# Minibinder mutations against a Xylariales chitin-binding type-4 domain-containing protein

The target is a chitin-binding type-4 domain-containing protein from Xylariales.

Target sequence: MRAITYLSLLAGVAAGCSVTGNVKTTFYGVPDNDPAGSDAIAFSCSSRGFHAGGTGTYGDPLTFASKQGSGYKQCEIVYAPYLKKYIRNEDICAACNTAEWVDVFTGNSQNGGSGQINCENQLTPDAVQSVIRDPPTNLAVDTTPLWNSGTCNTGHVYPNYTPSSYCGGGGSTPTCQTGCSWAGHCIGCSCTTYDDCSDDYICTNGACAQP

Starting binder sequence: VKGADEELDFEFDSLEQLEEFIESMKENIALAEEVIKTEGSTPPPQALLEFLKKALAVAEAQLAAQ

The predicted pose of the binder on its target:
């Protein structure tokens, strides 16, 4: 087993990882799906067939619906930092009028009626979001369902994130940089604490990073 | 499916994307039809199948307009 080949994405290969901004982010579930009361979806991307679901891991992404065409490919997996979840394009959103818009399934096939629809509105951010295309497969994941048994998990959205931080070496940030004030302690250089980093950089996951 | 009563408007960057979408829709329709025939009450509802066929027809009309 040659780790170098398997680590090409980790060894500084700028995979196709990129940020898509201006993502209107809304939610749907069984009560406001079409057909109403169903978890039916348009594409069979997984063992779930034509049923919405997913825990939000890379291996079991949460369903989203989108405007088909020049936006997301069918069955494409993206990472949504707002949710700390991987989501997959498994459905058509005919009401969506921009290519970037994601309409995210609330996590399970429960029918919570108007309470669930109200939860969808509470989860919906006022601001457009970002998603990470061709993401690393090891990003942090919150598998908590957004709606579960009468509970709206509004504490499980994460509006304060930095979109550019998810594509590590995505062709824009090499590993250990040079040319900062303290040679060997620039962006991407190894650290144990923030005191190991130049300027006002902080130590994030063992490497110096912007605050 | 969200908004099945809405007018469908698909935008593609290339003829290749449009052709890929058409082939994918044909595959999904065939799979959905087979599931309905073989599994009874668990298959996608007939309304979903009719929507998929409508979406295919819209995409085919866009291809023919090239």
């Amino acid at each position: 087993m040659r780790a170098i080949t398997y680590l090409s994405l980790l060894a500084g290969v700028a995979a196709g990882c990129s940020v898509t901004g201006n993502v209107k982010t809304t939610f749907y579930g069984v009560p406001d799906n079409d057909p109403a009361g169903s978890d039916a979806i348009a594409f069979s991307c997984s063992s779930r067939g034509f049923h919405a679901g997913g825990t939000g891991t890379y291996g079991d992404p949460l369903t989203f619906a989108s405007k088909q065409g020049s936006g997301y490919k069918q069955c494409e997996i993206v990472y949504a930092p707002y949710l700390k979840k991987y989501i997959r394009n498994e459905d058509i959103c005919a009401a969506c009028n921009t290519a970037e818009w994601v309409d995210v399934f609330t996590g399970n096939s429960q029918n919570g009626g108007s309470g669930q629809i109200n939860c969808e509105n509470q989860l919906t951010p006022d601001a457009v979001q970002s998603v990470i295309r061709d993401p690393p497969t090891n990003l942090a994941v919150d598998t908590t369902p957004l709606w579960n048994s009468g509970t709206c998990n509004t504490g499980h959205v994460y509006p304060n994130y930095t979109p550019s931080s998810y594509c590590g070496g995505g062709g824009s940030t090499p590993t250990c940089q040079t040319g900062c004030s303290w040679a060997g302690h620039c962006i991407g250089c190894s650290c144990t604490t923030y005191d190991d980093c130049s300027d006002d950089y902080i130590c994030t996951n063992g490497a110096c990073a912007q605050p | 499916v969200k908004g099945a009563d809405e007018e469908l408007d698909f935008e593609f960057d290339s003829l290749e994307q449009l052709e890929e979408f058409i082939e994918s829709m044909k595959e999904n329709i065939a799979l959905a039809e087979e599931v309905i025939k073989t599994e009874g009450s668990t298959p996608p509802p007939q309304a979903l199948l009719e929507f998929l066929k409508k979406a295919l027809a819209v995409a085919e009309a866009q291809l023919a307009a090239q």

Every structure and effect on binding described here is computed rather than measured.

## F21L

Consider F21L, which is predicted to weaken binding relative to the starting design, the first template. In binder helix 1, F21 rests against target Q68. The leucine mutant cannot be placed reliably on the target, which suggests that a smaller aliphatic side chain does not replace the support of the ring.

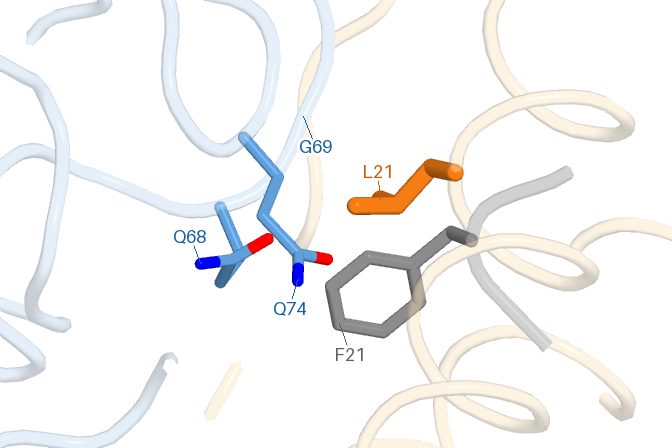
F21L beside target Q68, G69 and Q74, with the old side chain gray, the new one orange and target residues blue. Here and below, any dashes link polar atoms that lie close in one sampled model; the text goes by what most predictions agree on, which may be fewer bonds.

## L48M and F51V

L48M with F51V is flagged for a predicted loss of affinity. In binder helix 2, L48 touches target I41 and F50, while F51 meets target I92. The mutant's binding mode is uncertain. Both replacements are nonpolar, so size and shape probably matter here, though either mutation could be responsible.

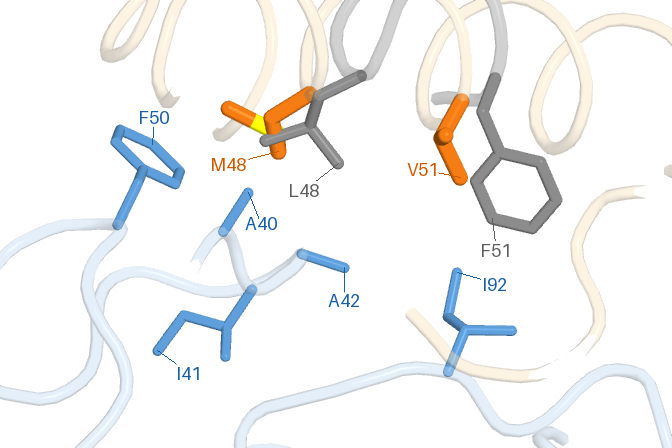
L48M and F51V with target A40, I41, A42, F50 and I92.

## L31K and A32S

As modelled, L31K with A32S is a large gain for binding. Both helix 1 positions contact target F50 before and after. Elsewhere, the backbone of binder G3 gains a hydrogen bond to target D34, binder D9 forms a salt bridge with target K67, and binder D5 no longer sits near the like charge of target D34.

These loop changes may account for the gain, but the local contacts do not explain how they arise. This mutant becomes the template.

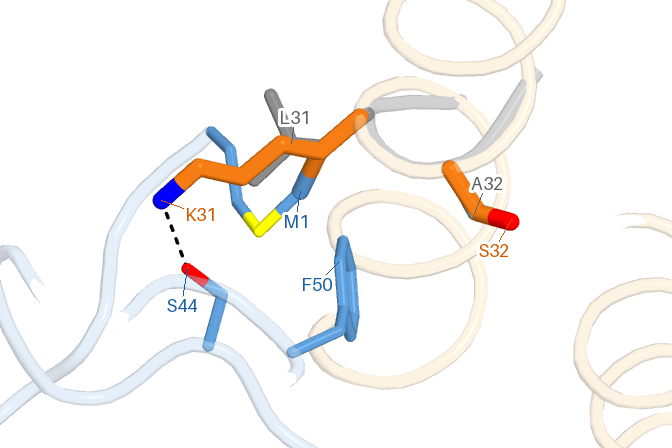
L31K and A32S near target M1, S44 and F50.

## M25D

The expected effect of M25D is much weaker binding. M25, in binder helix 1, lies against target F43, and the mutant yields no dependable complex. Aspartate probably removes nonpolar packing and puts a charge where shedding water is costly.

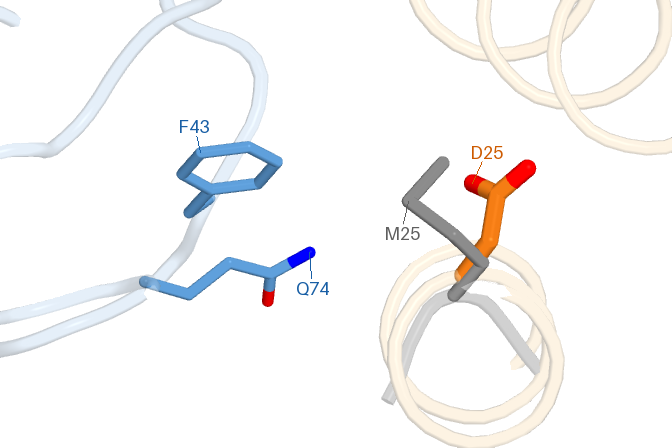
M25D beside target F43 and Q74.

## L8P

L8P tends to worsen binding in the predictions. The binder's loop leucine touches target A94, whereas proline has no stable partner. Binder E6 also loses target A94, and binder D5 again approaches target D34. Proline's restricted backbone may reshape the loop at a cost that new contacts from binder V1 to target A42 and I92 do not repay.

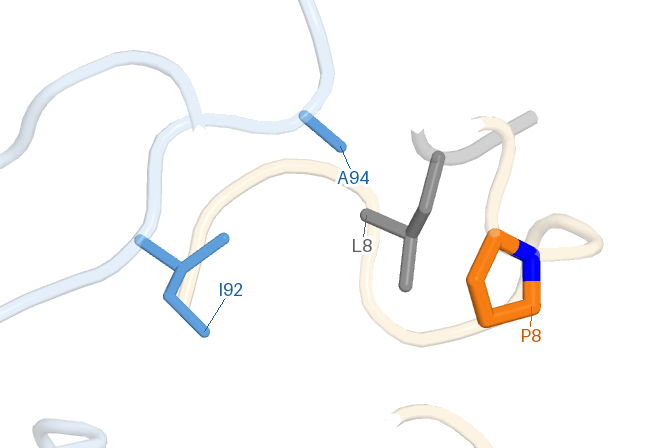
L8P near target I92 and A94.

## F51I and L52V

F51I with L52V carries a large predicted affinity loss. In the template, these helix 2 residues meet target I92 and A42, respectively. The mutant has no trustworthy placement. Both replacements are smaller and beta-branched, which could weaken the packing and the helix itself.

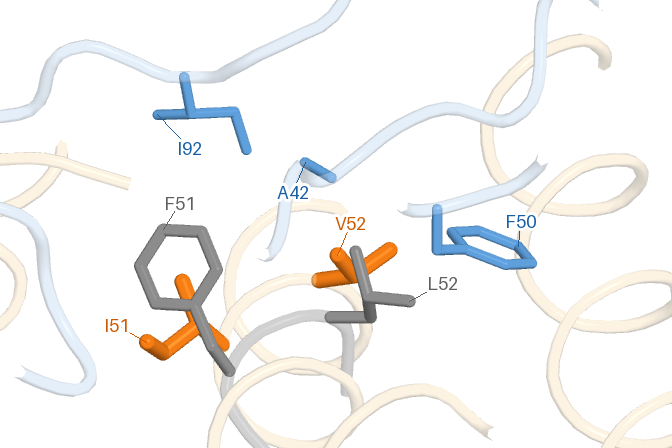
F51I and L52V with target A42, F50 and I92.

## E27K and L52V

By computation, E27K with L52V is a major loss for binding. Binder position 27, in helix 1, has no lasting target contact with either side chain. Valine at binder position 52 only grazes target A42, where leucine sits snugly. Binder L8, D13 and L48 lose target A94, S70 and F50, respectively, although L48 picks up target A40. The shorter valine is a plausible cause, but the charge reversal may contribute.

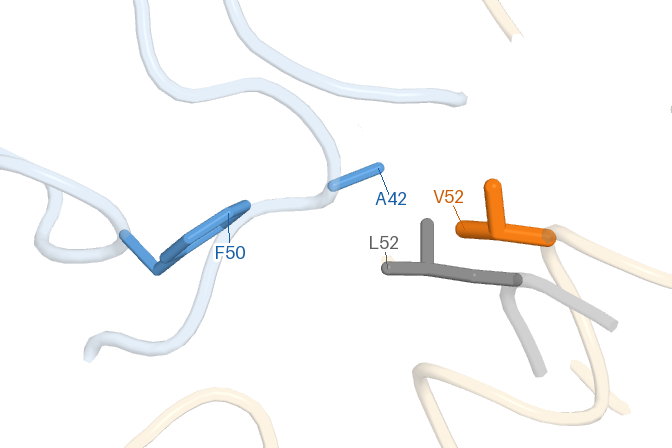
L52V beside target A42 and F50.

## E6L

The predicted effect of E6L is stronger binding. Both side chains at this binder loop position lie against target A94 and A95, and binder L48 gains contact with target A40. Alanine methyl groups offer nothing to a carboxylate, so leucine probably suits this patch better. E6L joins the template.

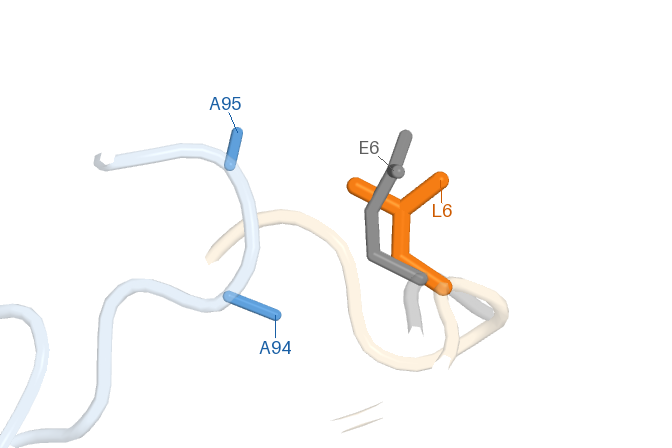
E6L against target A94 and A95.

## K2R and S32L

Consider K2R with S32L, which improves modelled binding. Near the binder's N terminus, arginine keeps lysine's salt bridges to target D32 and D103, backbone hydrogen bonds with target I92 and A94, and contact with target C93. It adds packing against target Y28 and D103 and a hydrogen bond to the target D32 backbone, consistent with its broad, flat group of donors.

In helix 1, binder L32 meets target F50 as serine does, but offers more nonpolar surface. Binder K31 loses a hydrogen bond to the target S44 backbone, and binder V35 leaves target F50. Both mutations enter the template, with their separate contributions unresolved.

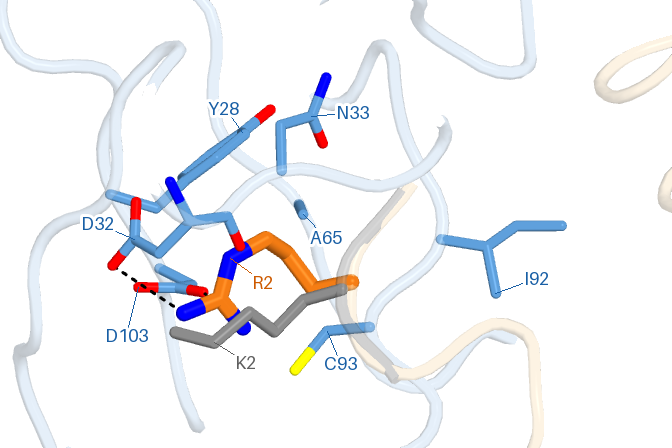
K2R among target Y28, D32, I92, C93 and D103.

## S24Q

S24Q registers as roughly neutral for predicted affinity. Both residues at this helix 1 position hydrogen-bond to target Q74, and glutamine also lies against it. The cost of ordering a longer side chain may cancel the extra contact. The template keeps serine.

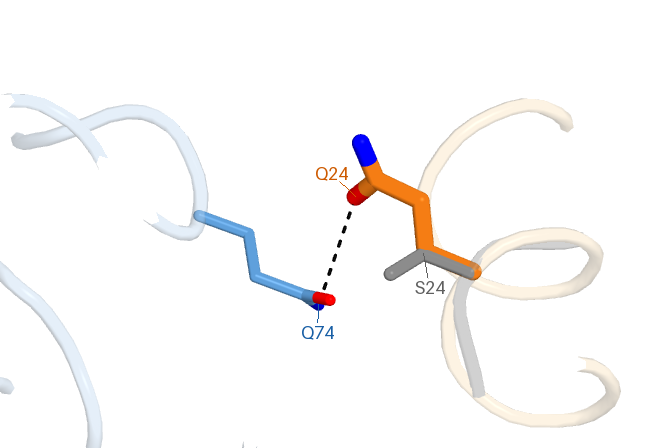
S24Q beside target Q74.

## F12R and Q17M

As modelled, F12R with Q17M is a large loss for binding. Binder loop residue F12 covers target G69, while arginine finds no consistent contact. In helix 1, binder Q17 only brushes target G69 and S70, and methionine settles against target S70 and G71. However, target S70 loses its backbone hydrogen bond with binder E11 and its contact with binder D13. The ring may help hold this stretch of loop in place.

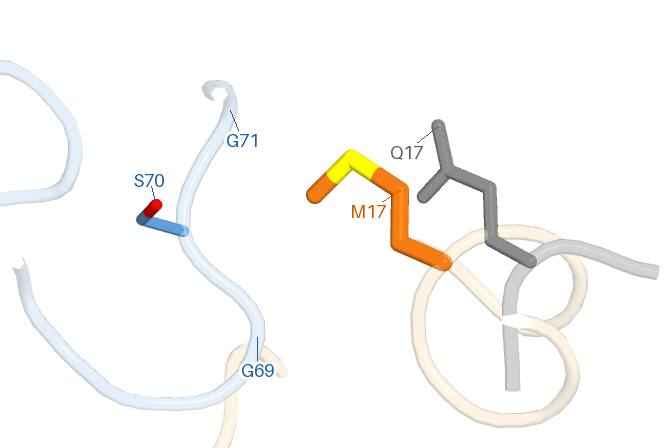
Q17M near target G69, S70 and G71.

## F21D

F21D is expected to make binding much weaker. Phenylalanine's packing against target Q68 gives way to glancing contacts with target Q68, G69 and Q74. Binder E11 and S24 lose hydrogen bonds to target S70 and Q74, respectively, and binder D13 leaves target S70. New contacts, including a salt bridge from binder E20 to target K73, do not compensate. Together with F21L, this suggests that the position needs aromatic bulk.

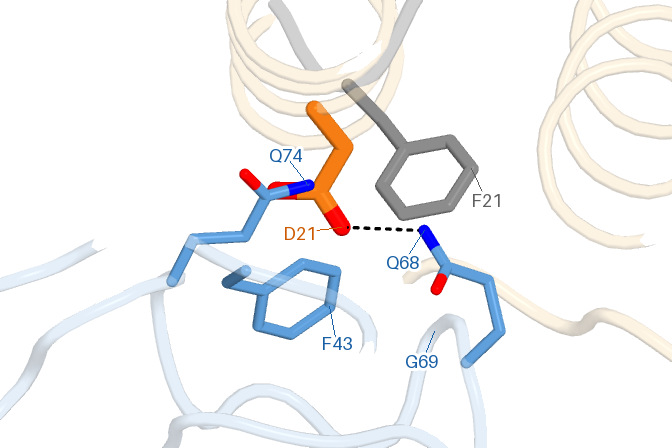
F21D with target F43, Q68, G69 and Q74.

## R2K and I36M

R2K with I36M tends to worsen computed binding. Lysine retains both salt bridges but gives up packing on target Y28 and D103 and the hydrogen bond to the target D32 backbone. Binder position 36, in helix 1, has no persistent target contact either way. That points toward the loss of arginine, though methionine could act indirectly.

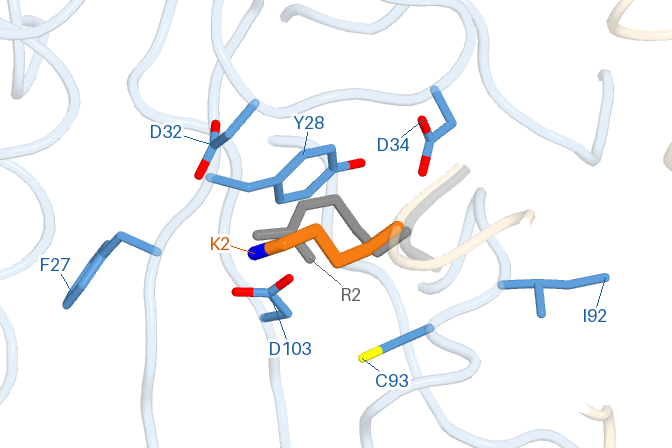
R2K among target Y28, D32, C93 and D103.

## N28L and K31V

N28L with K31V is flagged for a steep drop in predicted affinity. In helix 1, binder N28 touches target F43 and F50 and hydrogen-bonds to target Q74 and the target S44 backbone. Binder K31 also rests on target F50. The mutant's placement is unreliable, but a leucine side chain cannot make those hydrogen bonds, and valine is shorter than lysine and less suited to a helix. Either could contribute.

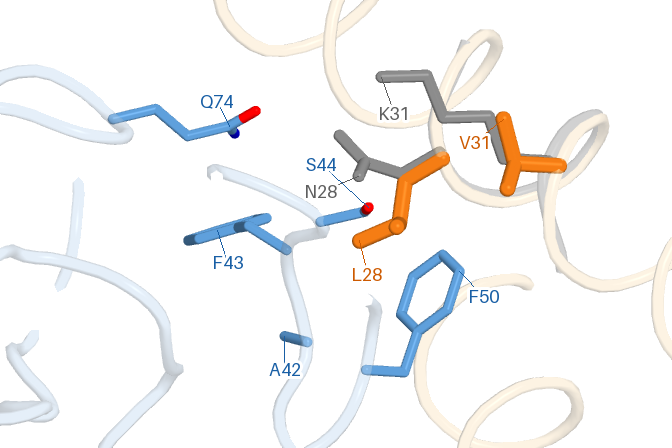
N28L and K31V laid onto the template's pose, near target F43, S44, F50 and Q74.

## R2K and E11K

By computation, R2K with E11K is a loss for binding. Here binder K2 keeps contact with target Y28, but again lacks the packing on target D103 and the bond to the target D32 backbone. Binder loop residue 11 keeps its backbone bond with target S70 but leaves target K67, perhaps because the lysines repel. Binder D9 gains a salt bridge to target K67, apparently too little to offset these losses.

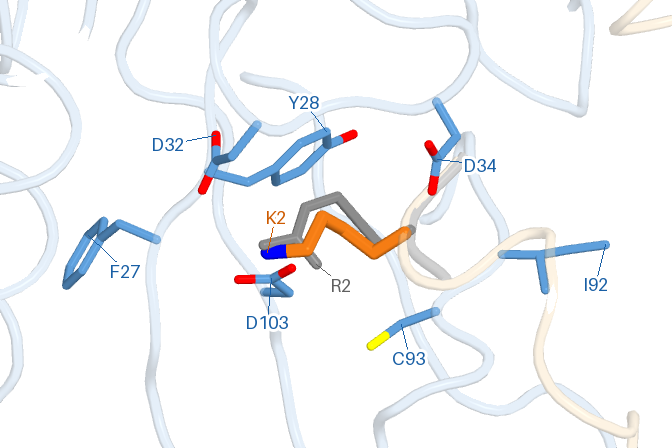
R2K with target Y28, D32, I92 and D103.

## F12A and L32E

The expected effect of F12A with L32E is far weaker binding. Alanine scarcely reaches target G69, which the ring covers. As in the mutant containing F12R, target S70 loses its backbone bond with binder E11 and its contact with binder D13, again suggesting that F12 positions the loop. Binder E32 still touches target F50, but a carboxylate probably suits that ring less well than leucine.

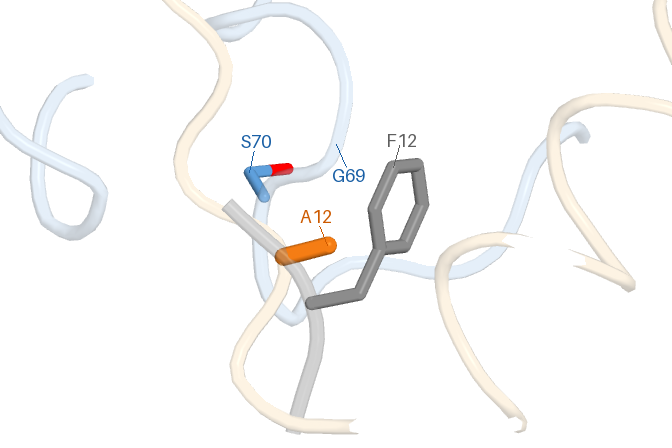
F12A near target G69 and S70.

## A4L and L52D

Consider A4L with L52D, which sharply worsens predicted binding. In the binder loop, leucine keeps alanine's backbone hydrogen bond and packing with target D34 and adds target P35. In helix 2, aspartate largely loses leucine's contact with target A42. Binder G3 loses its bond to target D34, and binder N28 shifts its hydrogen bond from the backbone of target S44 to that of A42. A charge at a nonpolar site seems the likelier cause, though neither mutation is tested alone.

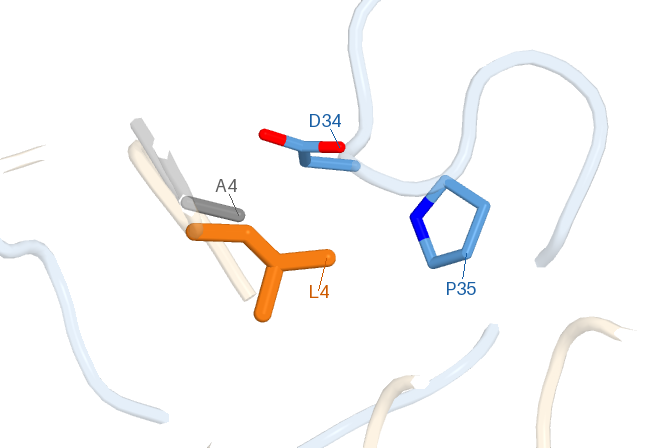
A4L beside target D34 and P35.

## L48F

L48F carries a large computed affinity loss. Phenylalanine keeps leucine's contacts with target A40, I41 and F50 and adds target A42. Binder D9 and K31 gain polar contacts, while binder A47 loses target P35. The contacts do not readily explain so large a loss, though the bigger ring may displace helix 2.

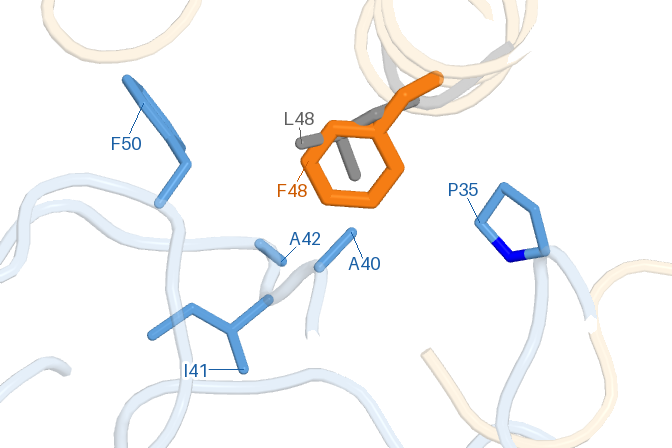
L48F among target P35, A40, I41, A42 and F50.

## K2R, E6L, L31K and A32L together

The best design is the template reached with K2R and S32L, which also carries E6L and L31K. Its predicted binding is far better than that of the starting design.

Final binder sequence: VRGADLELDFEFDSLEQLEEFIESMKENIAKLEEVIKTEGSTPPPQALLEFLKKALAVAEAQLAAQ

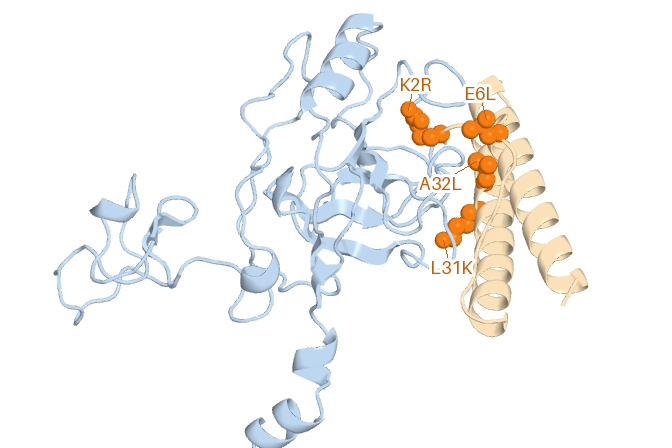
The final complex, with the target pale blue, the binder pale orange and side chains that differ from the start as orange spheres.

## What the predictions favor

In the binder's N-terminal loop, the predictions favor arginine at position 2, between target D32 and D103, and leucines at 6 and 8 over the alanine patch around target A94. Backbone hydrogen bonds from binder residues 1 to 4, 9 and 11 help secure the loop, apparently supported by F12 on target G69.

In binder helix 1, they favor aromatic F21 against target Q68, nonpolar M25 against target F43, and hydrogen-bonding N28. Position 24 accepts serine or glutamine, and binder K31 and L32 lie against target F50. In helix 2, they favor the original hydrophobic L48, F51 and L52, facing target A40 to A42, F50 and I92.

The predictions disfavor proline at binder position 8, leucine or aspartate at 21, aspartate at 25 and phenylalanine at 48. With less certainty, because the evidence comes from paired mutations, they also argue against replacing F12 or N28, shrinking F51 or L52, and placing acidic side chains at 32 or 52.